User: The target is BolA-like protein 2: MELSSDYLREKLQRGLEAEHVEVEDTTLNRCATSFRVLVVSAKFEGKPLLQRHRLVNECLAEELPHIHAFEQKTLTPEQWTRERRK

The starting nanobody, numbered sequentially along its chain, is: EVQLLESGGGEVQPGGSLRLSCAASGFTLSDRLLSWYRQAPGKQREWVSTITYSGSTYYAESVKGRFTISRDNAKNTLYLQMSSLRAEDTAVYYCATWDLDASDGRASSKTYWGQGTLVTVKP

A model of the two together, with the target as the first chain:
């Protein structure tokens, strides 16, 4: 399976109707594929952090078995607006 | 503490069927992504199937249509029903789970593995 930052970004954008997605390839050397993502979606509104993370994991359920290290940060649009003003 | 124990492996003829079980303790199955992997002698461990929080299922192309992943929440047990078995399905089969430790603004995946159960498909 070929995994790229663009592939993951597109899947997260569609699957979570995300307003903004950032994907960083954090793979070290030739070993295991690793990524860090930031996802901004209205679907996270009213949800505790653990439930937001599970939504991301559900969206990427086919890809996660092939990713060695996966880090995520999940924001509502309001939280994203607030973070950008800092 | 998260623990996973696989069972149900054995010897079978080509075209035969087996059902593998993975008993879980220390967590509730419906709270996790759950997967089966396998490792044939001399090869890298490969992904076989995943079942998600919502019950959606995914399969590697090599087993699609022949293997079925499922879970029984009352028994806290994950299953892999294998049918139409072939010689290339011979491997040690492992169950695995992921979870995220929630923290302020960040979460990292952590994978837990069982010890494996051997499936041998005789020529």

Model: All structures and binding changes here are computed predictions, not measurements.

User: What does T52H+L100N+R106N do?

Model: Predicted affinity falls sharply, and the variant has no reliable binding pose. In the parent sequence, binder T52 hydrogen-bonds to target E58 and binder L100 rests against target H53, while binder R106 only grazes the surface. Disrupting T52 or L100 is a plausible cause, but the edits cannot be separated.

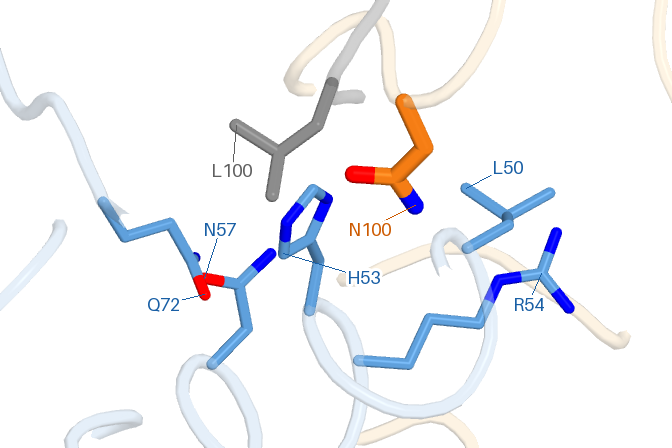
L100N overlaid on the parent's pose near target H53, R54 and N57, with the old side chain gray, the new one orange and the target's residues blue. Only one of the repeated predictions is pictured each time, with dashes for its possible hydrogen bonds; a bond that most other predictions lack is treated as absent in the text.

User: What about W98I+S109G?

Model: Predicted affinity rises, and this becomes the parent sequence. The contacts do not readily explain why. Binder I98 gives up tryptophan's contact with target P65, and G109 loses the backbone hydrogen bond to target F70. The only gain is binder A107 settling against target Q72.

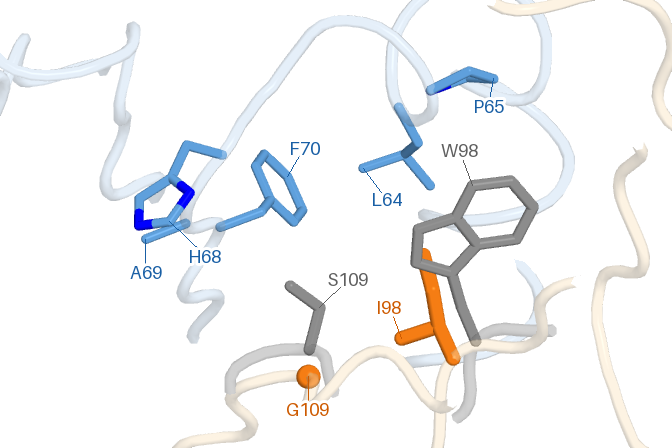
W98I+S109G beside target L64, P65 and F70.

User: How does D31Y+L100E+A107Y fare?

Model: There is a large fall in predicted affinity, with no dependable pose. The edits remove the charge that pairs binder D31 with target R54, put an acid where leucine meets target H53, and add a bulky ring where the binder's backbone bonds to target Q72. Any of these could be responsible.

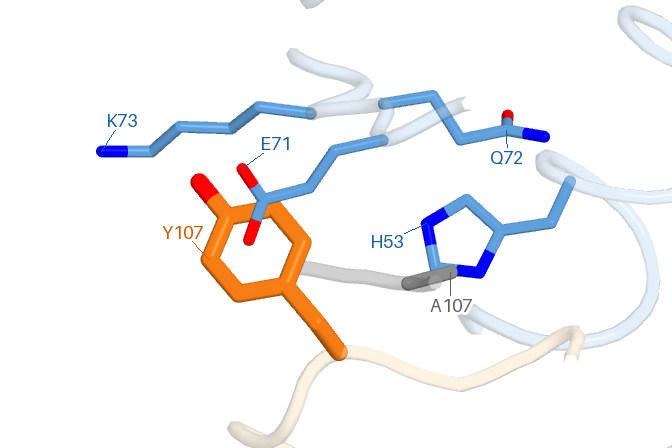
A107Y superimposed on the parent's pose, with target H53, E71, Q72 and K73.

User: And T50D+R106H?

Model: Predicted affinity falls steeply, and the binder cannot be placed with confidence. In the parent sequence, T50 lies at the edge of target A61 and P65, nonpolar neighbors that may suit aspartate poorly. Binder R106 lies against target R36, E71 and K73, so histidine might ease repulsion from R36 while sacrificing packing.

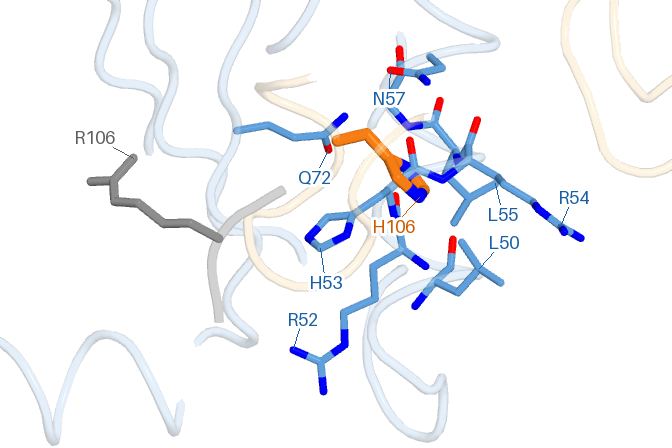
R106H laid onto the parent's pose, with target H53, R54, N57 and Q72.

User: What happens with A102V+A107S?

Model: Predicted affinity is about the same, so the parent sequence stays. Binder V102 reaches target L49, L50 and H53 more fully than alanine does. Binder S107 keeps the backbone bond to target Q72 but loses the packing there. The effects may cancel, or both may be small.

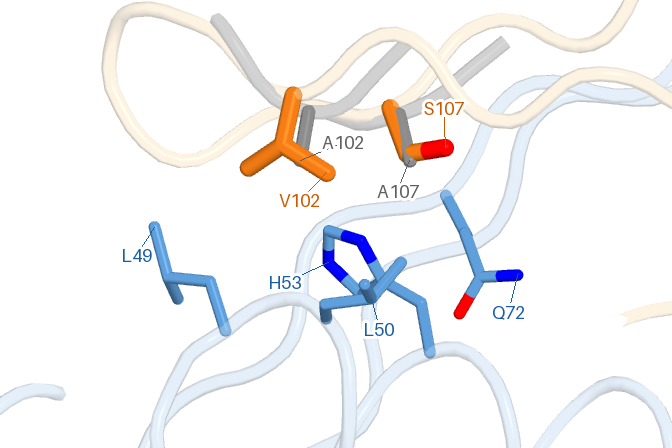
A102V+A107S with target L49, L50, H53 and Q72.

User: What does D99K+S103Y give?

Model: It leaves predicted affinity essentially level and is not kept. Neither binder position holds a lasting contact before or after, which may be why even a charge reversal is tolerated. Some packing against target R54 and Q72 disappears elsewhere, at no evident cost.

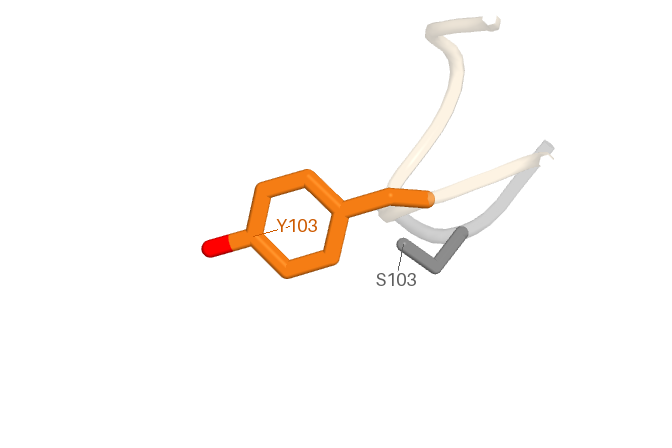
S103Y, with no target residue near enough to draw.

User: How about S54K+L100E?

Model: Predicted affinity falls. Binder K54 touches target E58 but lacks serine's hydrogen bond to it. Binder E100 leaves target H53 for L50 and a salt bridge with R54. Elsewhere, binder D31 gains a backbone hydrogen bond to target R54, while binder Y37 loses its bond to target P65. Complementary charges apparently do not make up for the contacts they displace.

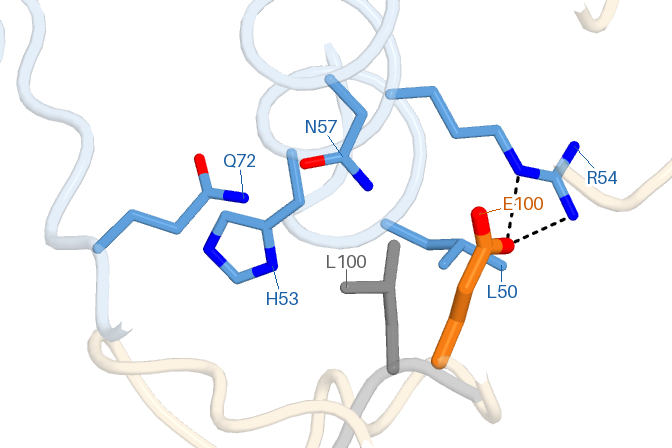
L100E among target L50, H53 and R54.

User: And T52Q+Y58F+G105L?

Model: The fall in predicted affinity is large, and no trustworthy pose emerges. In the parent sequence, T52 hydrogen-bonds to target E58, Y58 covers target A61 and E62, and G105 skims the surface. A longer side chain at 52, the missing hydroxyl at 58 or lost flexibility at 105 could each matter.

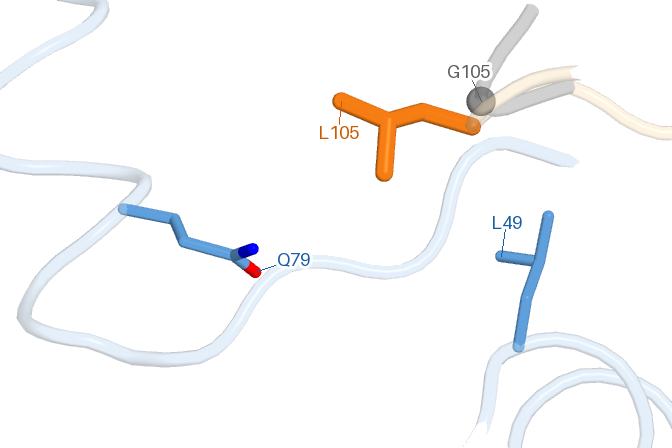
G105L with target L49 and Q79.

User: What comes of D101N+A102I?

Model: Predicted affinity hardly moves, and the parent sequence is retained. Binder residue 101 has no stable contact either way. Binder I102 gains packing against target L49, while A107 loses its packing against target Q72. Once more, a variant with extra hydrophobic bulk at 102 shows no net benefit.

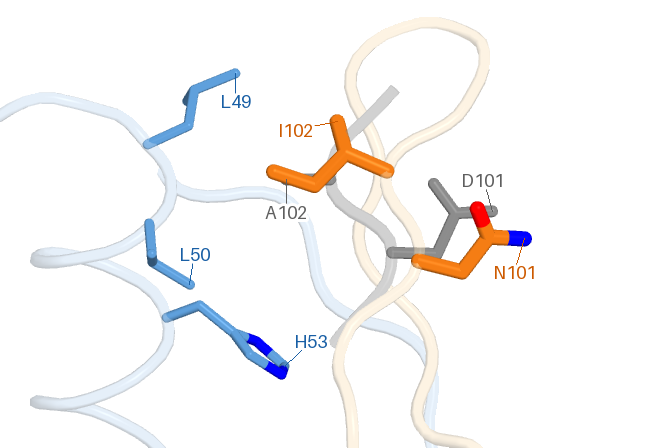
D101N+A102I near target L49, L50 and H53.

User: What about A102T+A107G+S108T+G109S?

Model: This raises predicted affinity, and all four edits enter the parent sequence. The restored binder S109 bonds backbone to backbone with target F70 and also hydrogen-bonds to target N57. Binder T102 meets target L50 and H53, G107 keeps the backbone bond to target Q72 without alanine's packing, and T108 stays peripheral. Binder I98 and L100 also gain contact with target L64 and R54, respectively. CDR3 may sit better as a whole, though no single edit can take the credit.

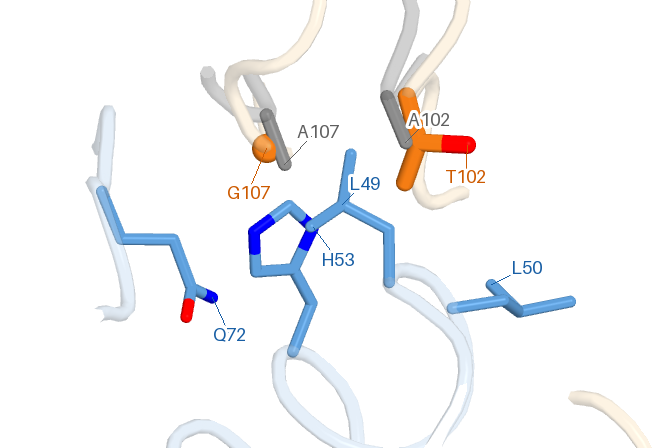
A102T+A107G beside target L49, L50, H53 and Q72.

User: How does S35M+T102Q+S109Y do?

Model: Predicted affinity falls, despite new contacts. Binder M35 reaches target P65, Q102 trades packing for a hydrogen bond to target H53, and Y109 lies against target L64, A69 and F70 while bonding to the I67 backbone. However, serine's bond to target N57 is gone, as are binder L33's contact with N57, Y53's backbone bond to target E58 and L100's contact with target L50. The larger side chains may displace their neighbors.

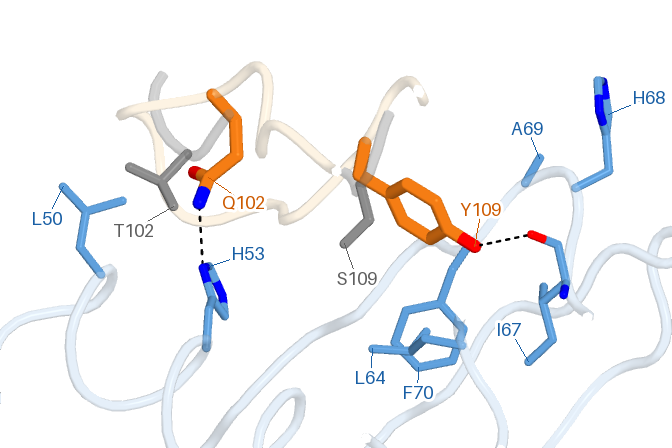
T102Q+S109Y with target H53, L64, I67, A69 and F70.

User: And L33I+D99K+T111I?

Model: Predicted affinity rises, making this the parent sequence. Binder I33 still rests on target N57, K99 has no lasting contact, and I111 adds a nonpolar contact with the ring of target P65. Binder T102 shifts from target L50 to L49 and hydrogen-bonds to H53, while binder S109 gains packing against target F70 and L100 loses it against target N57. The P65 contact is a plausible contributor, though this variant does not isolate it.

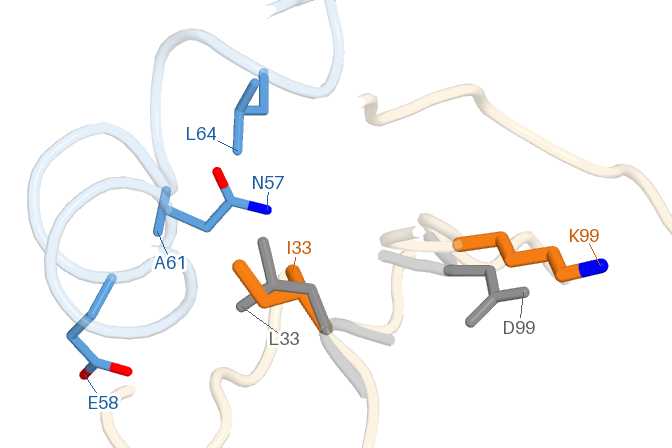
L33I+D99K, with target N57, E58, A61 and L64.

User: What does T102A+K110S+I111T do?

Model: It lowers predicted affinity. Binder A102 has no hydroxyl to bond with target H53 and only brushes it and L49, while binder T111 loses hold of target P65. Binder K110 is only marginally in contact to begin with, so the losses at 102 and 111 seem the likelier causes.

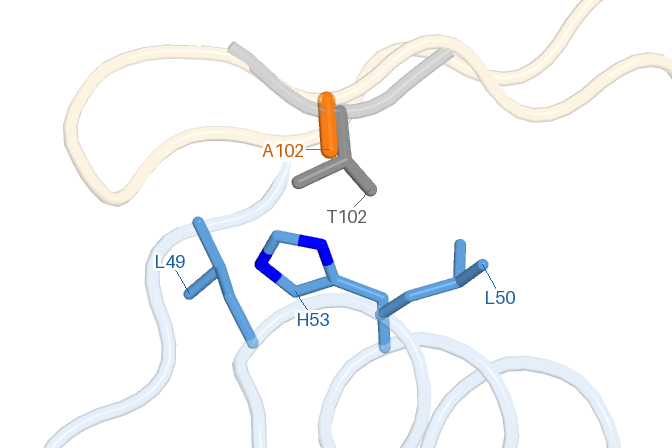
T102A next to target L49, L50 and H53.

User: What about S56Y+G105Q+R106N+S109F?

Model: Predicted affinity falls a long way. Binder F109 lies against target A69 and F70 but loses the hydrogen bonds to N57 and the F70 backbone. Binder N106 cannot keep arginine's salt bridge with target E71, and binder Y56 and Q105 remain peripheral. Binder L100 and T102 also lose contacts, suggesting that much of CDR3 is disturbed.

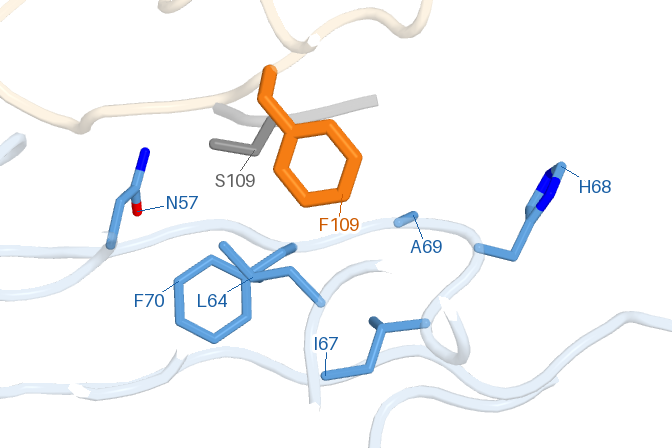
S109F with target N57, A69 and F70.

User: How about T50F+L100T+G105Y+G107L?

Model: A steep fall in predicted affinity follows, with no credible pose. In the parent sequence, L100 spans target L50, H53 and R54, which the shorter threonine may not manage. The other edits add bulk where small residues lie near the target, including binder G107 at its backbone bond to target Q72. Crowding is a reasonable guess.

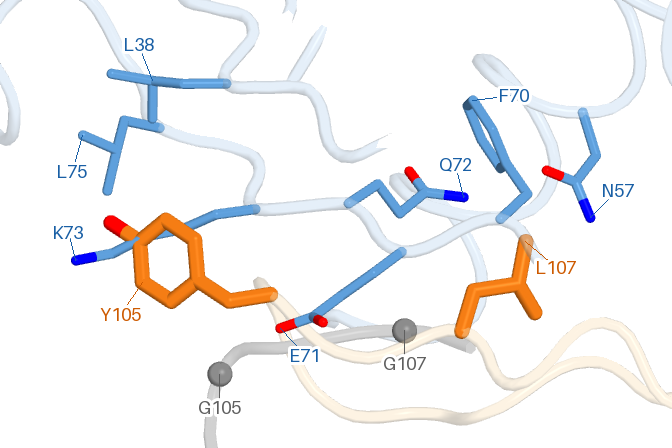
G105Y+G107L overlaid on the parent's pose, near target F70, E71, Q72 and K73.

User: And D101N+G107A+S109T?

Model: Predicted affinity falls. Binder N101 has no stable contact, A107 adds packing against target H53 and Q72, and the backbone bonds to the target strand survive. The visible loss is the hydrogen bond from binder residue 109 to target N57. Threonine also has a hydroxyl, but its extra methyl may keep it from adopting serine's orientation.

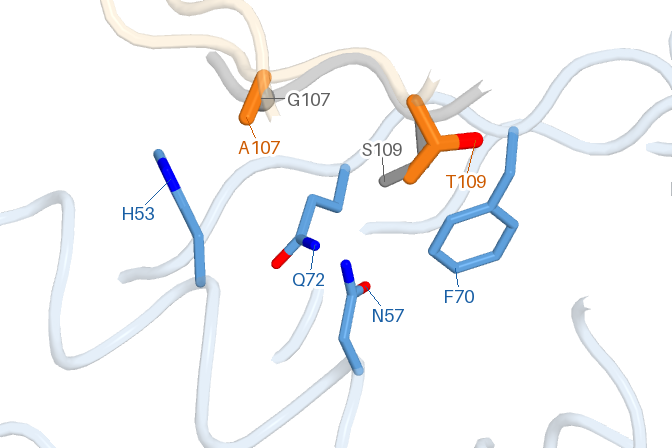
G107A+S109T beside target H53, N57, F70 and Q72.

User: What happens with I33F+T102V?

Model: The variant's predicted affinity falls. Binder F33 leaves target N57 for A61, L64 and P65, and binder L100 loses contact with target R54. Binder V102 resembles threonine in shape and touches target L49, L50 and H53, but its side chain cannot hydrogen-bond. Extra nonpolar contact seems a poor exchange here.

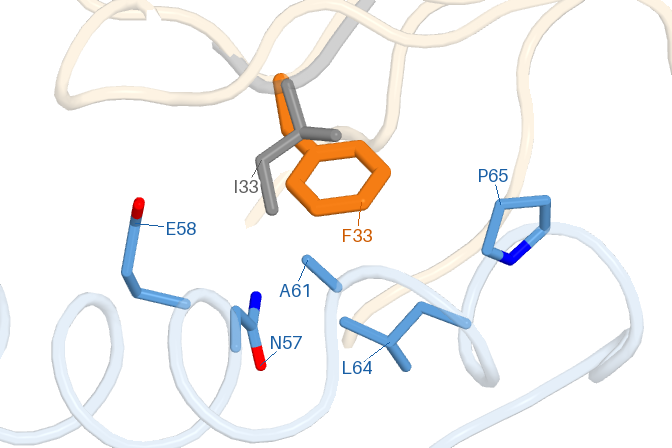
I33F among target N57, A61, L64 and P65.

User: And I33F+S109G+I111V?

Model: Here too, predicted affinity falls. Binder F33 moves from target N57 to A61 and L64, and G109 keeps only its backbone bond to target F70, so both positions let go of N57. The shorter binder V111 no longer holds target P65. Binder D31's salt bridge to target R54 and T102's bond to target H53 also vanish, so the cost may be spread widely.

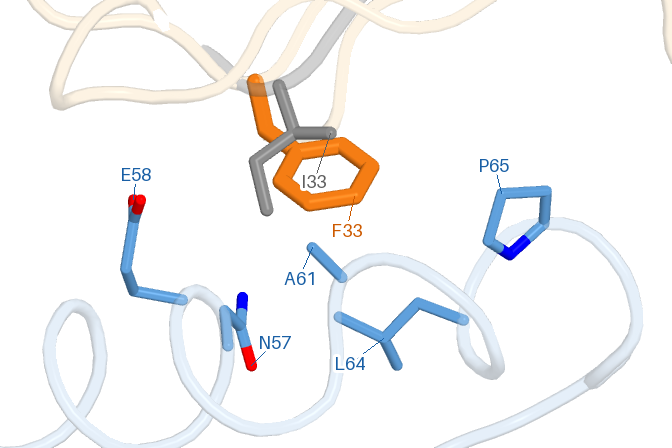
I33F with target N57, E58, A61 and L64.

User: What does G107A+T108V give?

Model: Predicted affinity falls, for reasons the contacts leave unclear. Binder A107 keeps the bond to target Q72 and adds contact with H53, while binder V108 and R106 gain packing against target E71 and K73, respectively. Only binder L100's contact with target L50 is lost. Both variants containing G107A fare worse, which hints that glycine suits this loop, but neither isolates it.

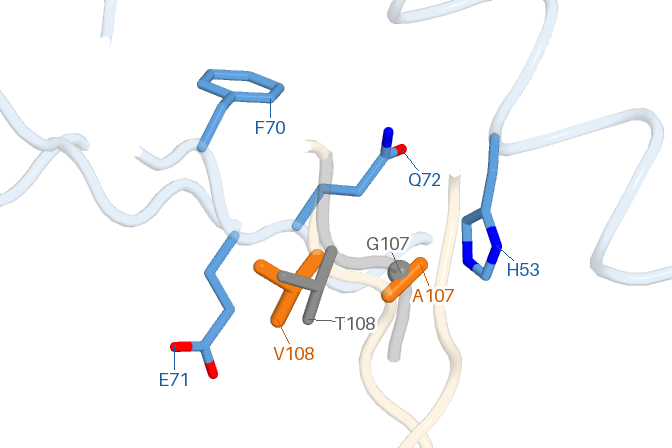
G107A+T108V near target H53, F70, E71 and Q72.

User: Which design is best overall, and what does this target want from a binder?

Model: The best carries L33I+W98I+D99K+A102T+A107G+S108T+T111I, and its predicted affinity is far above that of the start. Its sequence is: EVQLLESGGGEVQPGGSLRLSCAASGFTLSDRILSWYRQAPGKQREWVSTITYSGSTYYAESVKGRFTISRDNAKNTLYLQMSSLRAEDTAVYYCATIKLDTSDGRGTSKIYWGQGTLVTVKP

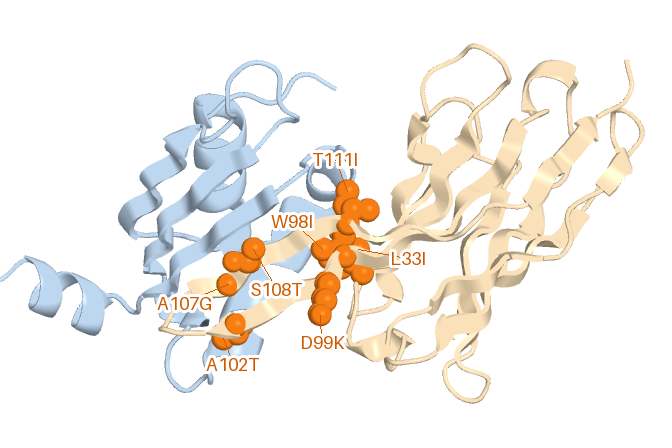
The whole final complex, with the target pale blue, the binder pale orange and side chains that differ from the start as orange spheres.

The predictions favor a binder that covers the target's helical face while pairing CDR3 with the neighboring strand. Because the edits come in groups, the preferences at single positions are inferences.

Along the strand, they favor small residues: binder G107 and S109 bond to the backbones of target Q72 and F70, and the serine also reaches target N57. Nearby, binder R106 supplies a positive charge for target E71.

On the helical face, they favor an acid at binder 31 for target R54, and short hydroxyl side chains at binder 52 and 54 for target E58 and at binder 102 for target H53. Aliphatic side chains suit binder 33, 98, 100 and 111, which meet target N57, L64, the L50/H53/R54 patch and P65, respectively. The binder's aromatic Y37, W47, Y53 and Y58 remain from the start, covering target residues between R54 and H66.

The predictions argue against bulk at binder 105, 107 and 109, phenylalanine at 33, polar replacements for L100, and changes to T50 or T52. Above all, they disfavor gaining packing at the expense of the hydrogen bonds to target H53, N57, E58 and the strand backbone.